Biochemist: A phenylalanine sits on a helix of our target, the bacterial late competence development protein ComFB, within the site facing a 67-residue, three-helix minibinder.

The target is: MEGLVNMMEETVLKKIDELWETTDGCKCQKCKLDIATYALNRLPPRYVHSLQGKLIHRFNASTAQSDAEITSCVYQAVKLVEKNPNHSREEAIYTQ

The starting binder is: SAQVRRGLATLREIEREMLSAYRSGRVSRRDVEEFIRMLERIAAKQPNPDLRRGLLRLIEILKRAIN

Structure prediction before any mutation:
């Protein structure tokens, strides 16, 4: 479906799922959103508005260099949230 | 490598989605032709031979589909 979307959102969410397979810590939806928020605010967005753009992004995101940069950013977010889970909501990494 | 396998799997996914969109009318022949040109540029700069071959195969499949 064509509309303005930031493809980095799906890329980051998939990466969180991949990294959670090998990490400890809380894996609830709140923690997932905290991780995604942290990572997305530190990665350049990739806006597309067509099927063609979406498909090209998915191929480009599989490149070794792009994947490593995204993985490093998301892994840092996973480790940060692991240490400071927002189960009490007062220590949220995302405040806005 | 794992990255090459992901890239090849992604190319198969692209094939299915673009052909489905074309056959259902969600994208036009011109849209597919433009997409082919994008893929040709990517293939020309792709250093990995397996990924390059996968890109060229996808290009050929799409060219045949739109005749």
């Amino acid at each position: 479906m064509e509309g303005l979307v930031n493809m980095m959102e799906e890329t980051v969410l998939k990466k969180i799922d991949e990294l959670w397979e090998t990490t400890d810590g809380c894996k609830c939806q709140k923690c997932k959103l905290d991780i995604a928020t942290y990572a997305l605010n530190r990665l350049p967005p990739r806006y597309v508005h067509s099927l063609q753009g979406k498909l090209i992004h998915r191929f480009n995101a599989s490149t070794a260099q792009s994947d490593a940069e995204i993985t490093s950013c998301v892994y840092q977010a996973v480790k940060l949230v692991e240490k400071n889970p927002n189960h009490s909501r007062e220590e949220a990494i995302y405040t806005q | 490598s794992a990255q090459v396998r992901r890239g090849l799997a992604t190319l198969r996914e692209i094939e299915r989605e673009m052909l489905s969109a074309y056959r259902s009318g969600r994208v036009s022949r011109r849209d597919v032709e433009e997409f082919i040109r994008m893929l040709e540029r990517i293939a020309a700069k792709q250093p990995n031979p397996d990924l390059r071959r996968g890109l060229l195969r996808l290009i050929e499949i799409l060219k045949r589909a739109i005749n």

Structural biologist: Every structure and binding outcome here is a computational prediction, and none has been measured. Each mutant is made from the running best and compared with it.

Biochemist: The first mutant has lysine in place of Gly7, isoleucine in place of Leu11, leucine in place of Ile14 and valine in place of Phe35. What happens?

Structural biologist: On binder helix 1, Gly7 grazes target Phe59 and Ser62, Leu11 rests on target Phe59, and Ile14 on target Leu55. Phe35, on helix 2, covers target Gln52, Leu55 and Ile56. The mutant scores far below the start and has no reliable placement. Reshaping so much of the face probably spoils the fit, but no single substitution can be blamed.

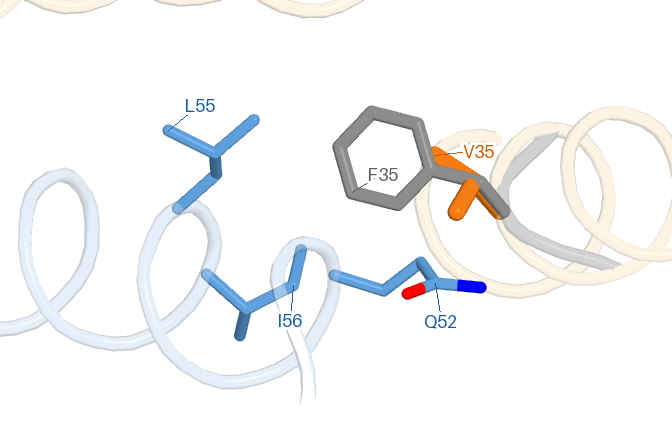
Valine (orange) in place of Phe35 (gray), laid onto the earlier pose, beside target Gln52, Leu55 and Ile56 (blue). Each close-up shows one of several predicted models, with close polar atoms joined by dashes; the text follows the consensus of the predictions, so the two can differ.

Biochemist: What about valine in place of Ile66?

Structural biologist: That helix 3 residue has no lasting contact with the target, and the mutant ranks about level, so the start stays. Valine makes no lasting contact either.

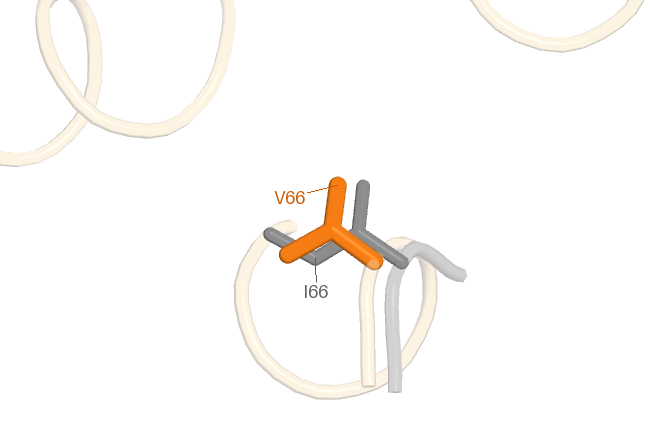
Valine in place of Ile66, with no target residue near enough to draw.

Biochemist: Aspartate in place of Glu13, with methionine in place of Ile42?

Structural biologist: Glu13 on helix 1 brushes target Arg58, while Ile42 on helix 2 lies against target Ile56 and Phe59. The ranking hardly moves, and neither is kept. Methionine meets the same partners, apparently one hydrophobic side chain standing in for another.

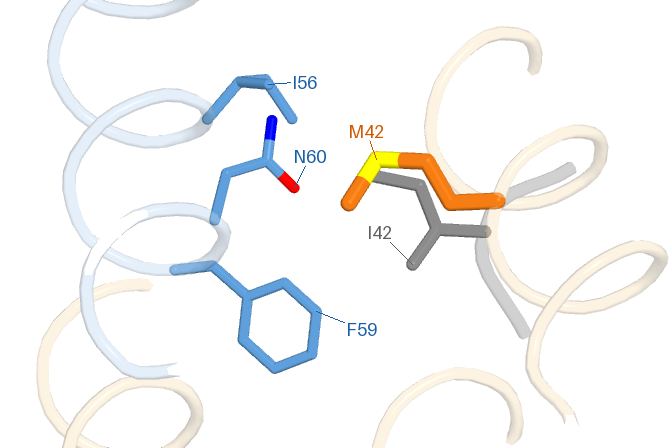
Methionine in place of Ile42, near target Ile56, Phe59 and Asn60.

Biochemist: And tryptophan in place of Gly7?

Structural biologist: The glycine only skims target Phe59 and Ser62. This mutant ranks lower. Tryptophan reaches target Ser62 and Thr63 and hydrogen-bonds to the serine, but binder Thr10, Met18 and Ile42 each lose a contact. Its bulk may shift the surrounding face.

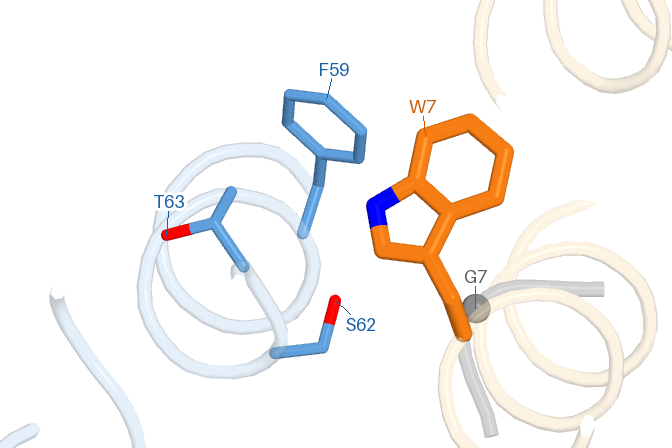
Tryptophan in place of Gly7, with target Phe59, Ser62 and Thr63.

Biochemist: Take aspartate in place of Leu11, tryptophan in place of both Glu13 and Met38, and arginine in place of Ala21.

Structural biologist: Leu11 sits against target Phe59, and Met38 on helix 2 against target Ile56. Glu13 and Ala21, on helix 1, just reach target Arg58 and Leu51 respectively. It ranks far lower than the start, with no dependable pose. A charge beside the phenyl ring could be costly, as could the added bulk.

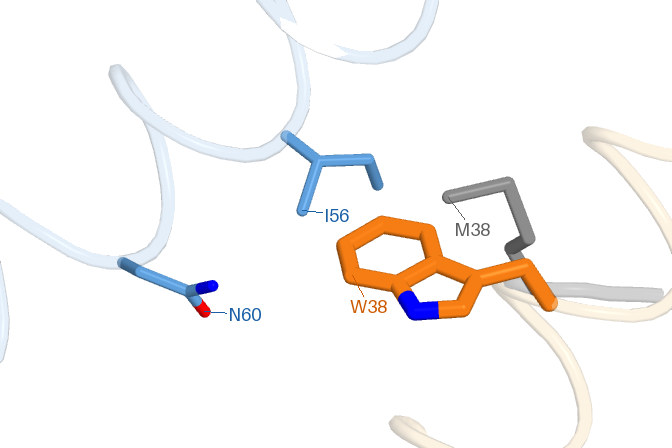
Tryptophan in place of Met38, laid onto the earlier pose, near target Ile56 and Asn60.

Biochemist: How does valine in place of both Thr10 and Ile66 fare?

Structural biologist: Thr10 on helix 1 contacts target Arg58 and Phe59, while Ile66 is off the interface. The pair scores above the start and becomes the running best. Val10 keeps both partners, with a methyl where the hydroxyl was, which may suit those nonpolar surfaces in this design. Since Val66 alone makes little difference, Val10 is the likelier cause.

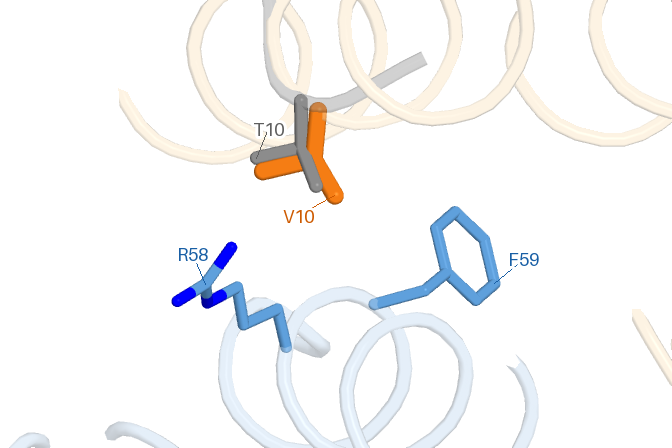
Valine in place of Thr10, beside target Arg58 and Phe59.

Biochemist: Lysine in place of Arg26, and tyrosine in place of Val27?

Structural biologist: Both lie in the binder's first loop, where Arg26 has no steady partner and Val27 grazes target Gln52. The mutant scores below the running best. Yet tyrosine lies against target Leu51 and Gln52, hydrogen-bonding to the former's backbone and to the latter. Binder Met18 loses target Gln52, but the contacts don't clearly explain the drop.

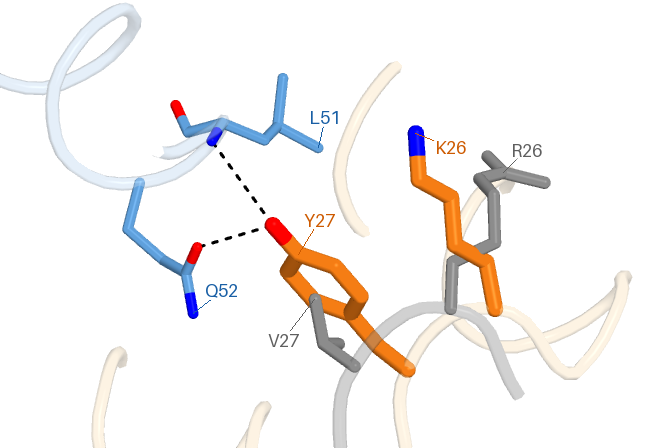
Tyrosine in place of Val27 and lysine in place of Arg26, with target Leu51 and Gln52.

Biochemist: Suppose lysine in place of Arg26 comes with glutamate in place of both Asp31 and Gln46, and phenylalanine in place of binder Leu51.

Structural biologist: Arg26 has no steady contact, and the others touch only lightly: Asp31 on helix 2 at target Gln52, Gln46 in the second loop and Leu51 on helix 3 at target Phe59. This ranks higher, and all four carry forward. Phe51 now packs against target Phe59, while the glutamates make only glancing contact. Ring-on-ring packing is a plausible reason, though this mutant doesn't isolate it.

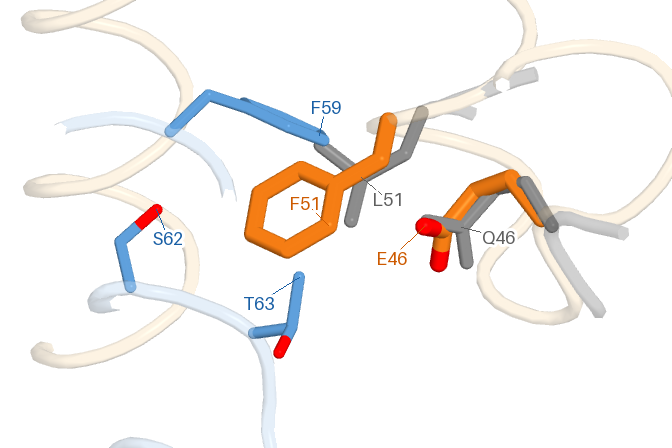
Phenylalanine in place of binder Leu51 and glutamate in place of Gln46, with target Phe59, Ser62 and Thr63.

Biochemist: What of alanine in place of binder Leu55?

Structural biologist: That helix 3 leucine leans on target Phe59. The mutant scores above the running best and replaces it. Alanine still touches the ring, and binder Ile14 now reaches it too, though Val10 lets go. Binder Arg6 leaves target Asp67 for target Glu18. I infer that a smaller side chain lets the helices settle differently around the ring.

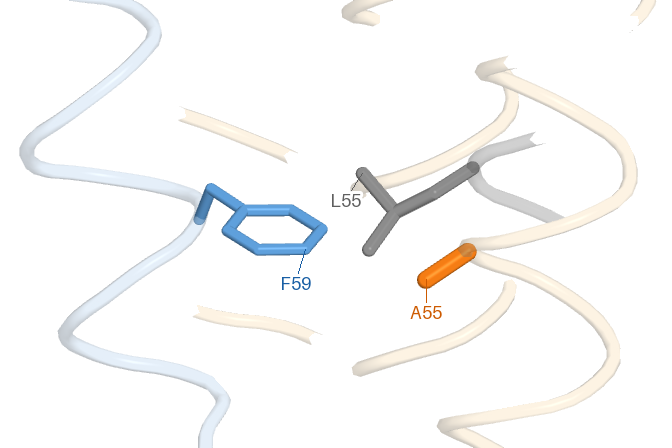
Alanine in place of binder Leu55, beside target Phe59.

Biochemist: Threonine in place of Ile14, plus leucine in place of Ala21?

Structural biologist: Ile14 now spans target Leu55 and Phe59, and Ala21 skims target Leu51. Together they rank lower. Leu21 gains packing with target Leu51 and Gln52, but Thr14 keeps only a faint touch on target Leu55. Extra contact at the rim probably can't repay the loss at the centre.

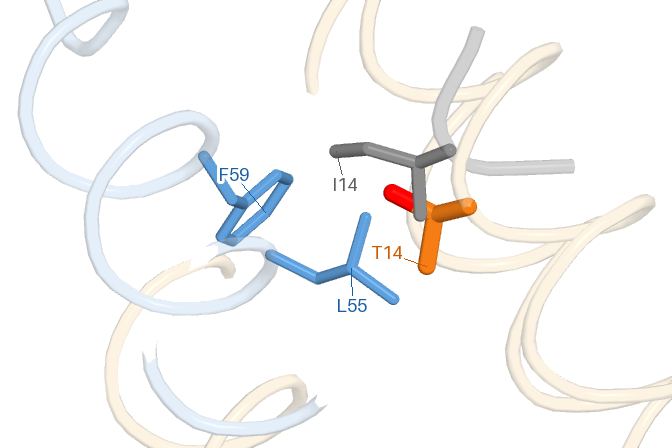
Threonine in place of Ile14, with target Leu55 and Phe59.

Biochemist: And isoleucine in place of Glu46?

Structural biologist: In the running best, this loop glutamate rests on target Thr63 and hydrogen-bonds to the backbone of target Ala64. Isoleucine scores below it. The new side chain meets target Phe59 instead, and binder Pro47 loses target Ala64. That suggests the loop benefits from a polar anchor, which a hydrocarbon side chain cannot supply.

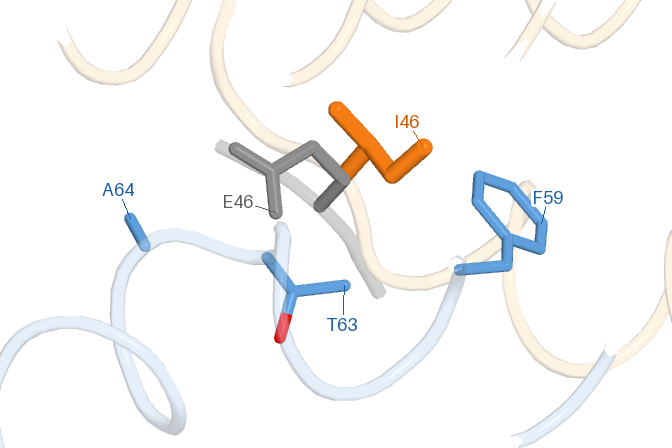
Isoleucine in place of Glu46, near target Phe59, Thr63 and Ala64.

Biochemist: How about aspartate in place of Glu13 and asparagine in place of Phe51?

Structural biologist: Glu13 now forms a salt bridge with target Arg58, and Phe51 covers target Phe59, Ser62 and Thr63. The result ranks far lower. The shorter aspartate loses the bridge, and asparagine merely brushes target Phe59 and Thr63. Either loss could matter. Aspartate's earlier tolerance comes in a design with no such bridge to lose.

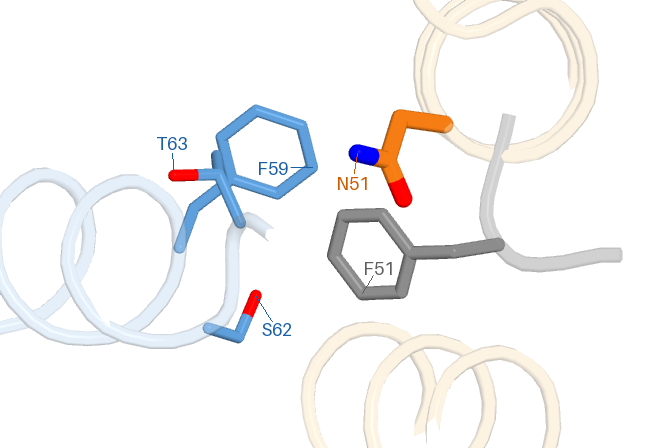
Asparagine in place of Phe51, with target Phe59, Ser62 and Thr63.

Biochemist: Now lysine in place of Arg6, glutamate in place of Ser20, aspartate in place of Glu31 and leucine in place of Phe51?

Structural biologist: On helix 1, Arg6 pairs with target Glu18 near target Lys15, and Ser20 has no steady partner. Glu31 grazes target Gln52, and Phe51 covers the patch around target Phe59. This mutant scores far below the running best. Lys6 scarcely reaches target Glu18, and the leucine scarcely reaches target Phe59, while contacts at the other two positions are unchanged. The lost salt bridge and lost ring are both suspects.

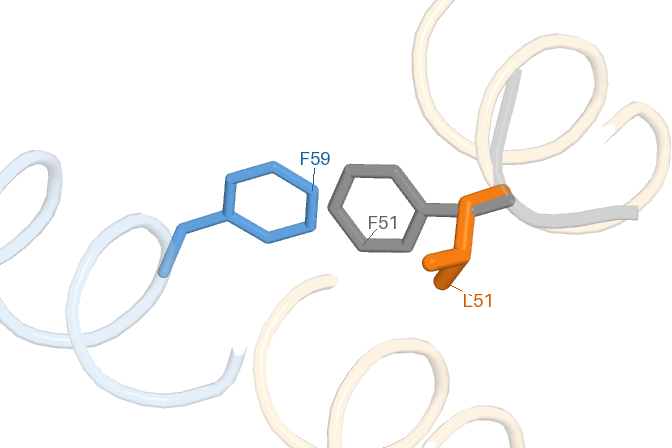
Leucine in place of Phe51, with the old binder laid onto the new pose, beside target Phe59.

Biochemist: What does tryptophan in place of Met18 do?

Structural biologist: Met18 on helix 1 lies against target Leu55. The substitution ranks far lower. Tryptophan touches target Gln52 as well as Leu55, but binder Phe35 loses target Gln52, Leu39 loses target Ile56, and Glu46 loses target Thr63. The rigid rings seem to displace neighbours that flexible methionine accommodates.

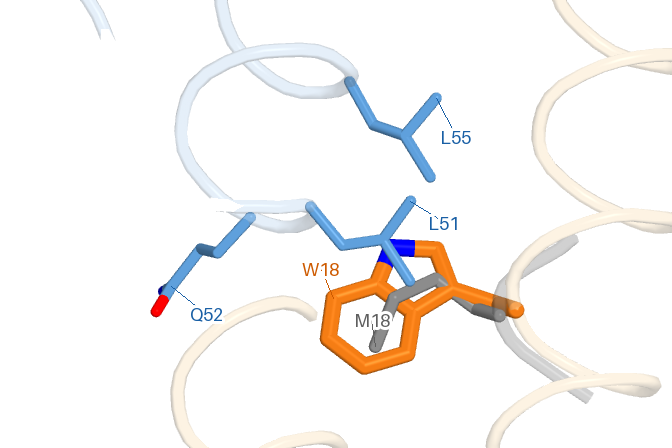
Tryptophan in place of Met18, near target Leu51, Gln52 and Leu55.

Biochemist: Consider glycine in place of Leu11, isoleucine in place of Val27, tyrosine in place of Phe51 and asparagine in place of Ala55.

Structural biologist: Val27 skims target Gln52, and the other three all contact target Phe59. The combination scores far below the running best. Gly11 loses contact, Tyr51 leaves the ring and lies along target Ser62, Thr63 and Ala64, and Asn55 sets a polar amide against the ring. Ile27 changes little. Dismantling the hydrophobic pocket probably explains it, though the shares are unknown.

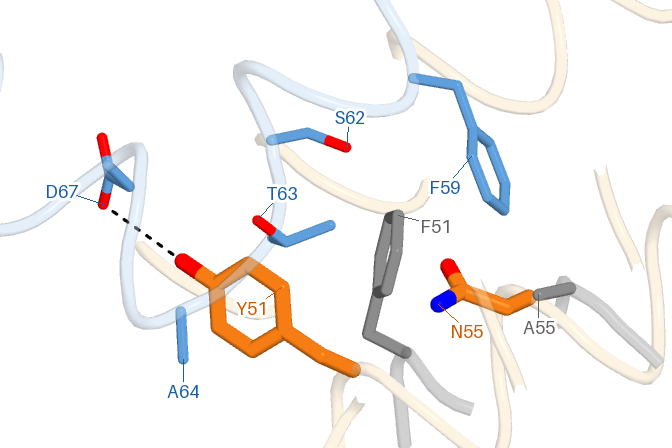
Tyrosine in place of Phe51 and asparagine in place of Ala55, with target Phe59, Ser62, Thr63, Ala64 and Asp67.

Biochemist: Threonine in place of both Val10 and Ile42?

Structural biologist: Val10 touches target Arg58, and Ile42 target Phe59. It is roughly a tie, so the running best stays. Both contacts survive, and Thr42 adds a hydrogen bond to target Asn60. Valine's earlier advantage may have faded now that it no longer meets the ring, or the two substitutions may offset each other.

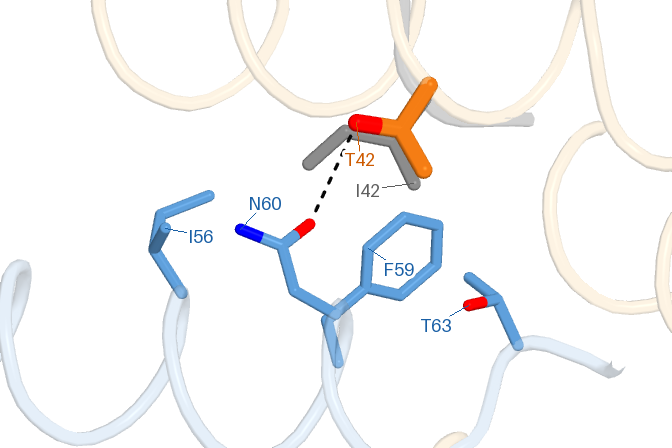
Threonine in place of Ile42, with target Ile56, Phe59, Asn60 and Thr63.

Biochemist: What about phenylalanine in place of Ile14?

Structural biologist: Isoleucine fits against target Leu55 and Phe59. With this one substitution the design ranks far lower. No trustworthy pose emerges, so I can only infer that the ring is too bulky there.

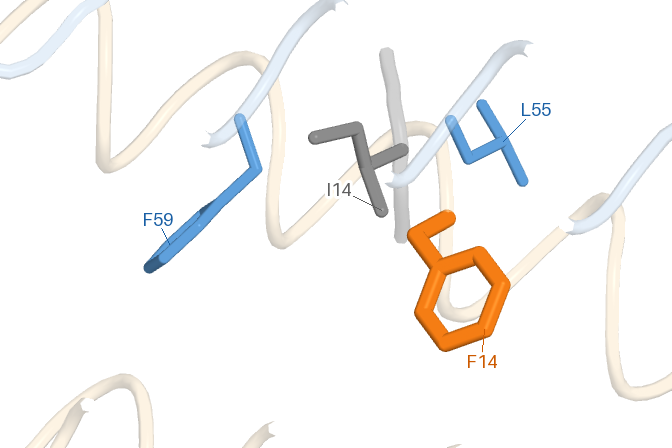
Phenylalanine in place of Ile14, with target Leu55 and Phe59.

Biochemist: And valine in place of both Ile14 and Ala55?

Structural biologist: Both touch target Phe59, with Ile14 also on target Leu55. The mutant scores far below the running best. Val14 keeps only the leucine, Val55 stays on the ring, and binder Arg6 loses its bridge to target Glu18. Shortening one wall of the pocket while thickening another may misalign it.

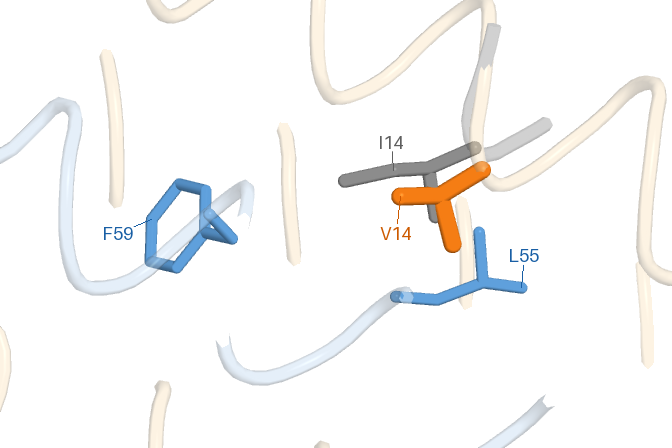
Valine in place of Ile14, beside target Leu55 and Phe59.

Biochemist: Which design comes out best overall?

Structural biologist: The one that introduces Ala55, also carrying Val10, Lys26, Glu31, Glu46, Phe51 and Val66. It ranks far higher than the start, with a confidently predicted interface.

Its sequence is: SAQVRRGLAVLREIEREMLSAYRSGKVSRREVEEFIRMLERIAAKEPNPDFRRGALRLIEILKRAVN

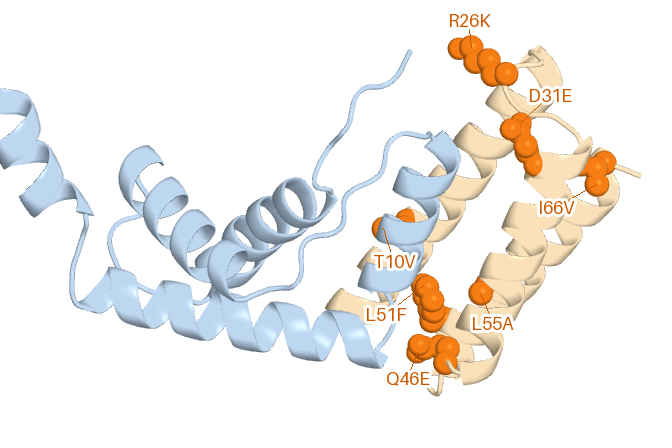
The whole final complex, with the target pale blue, the binder pale orange and side chains that differ from the start as orange spheres.

Biochemist: So what does this target want from a binder?

Structural biologist: The predictions favor a fitted hydrophobic pocket around target Phe59, built from binder Leu11, Ile14, Leu39, Ile42, Phe51 and Ala55. They prefer isoleucine at 14, a small side chain at 55 and probably phenylalanine at 51, while 42 looks more tolerant. Alongside, binder Met18, Phe35 and Met38 cover target Leu55 and Ile56.

Polar contacts line the rim: binder Glu13 and Glu17 with target Arg58, binder Arg6 with target Glu18, and binder Glu46 with the backbone of target Ala64. The predictions disfavor large aromatics at binder positions 7, 14 and 18, a hydrophobic replacement at 46, and combinations that strip nonpolar side chains from 11, 14 or 51. They favor preserving the central fit over adding contacts at its edge.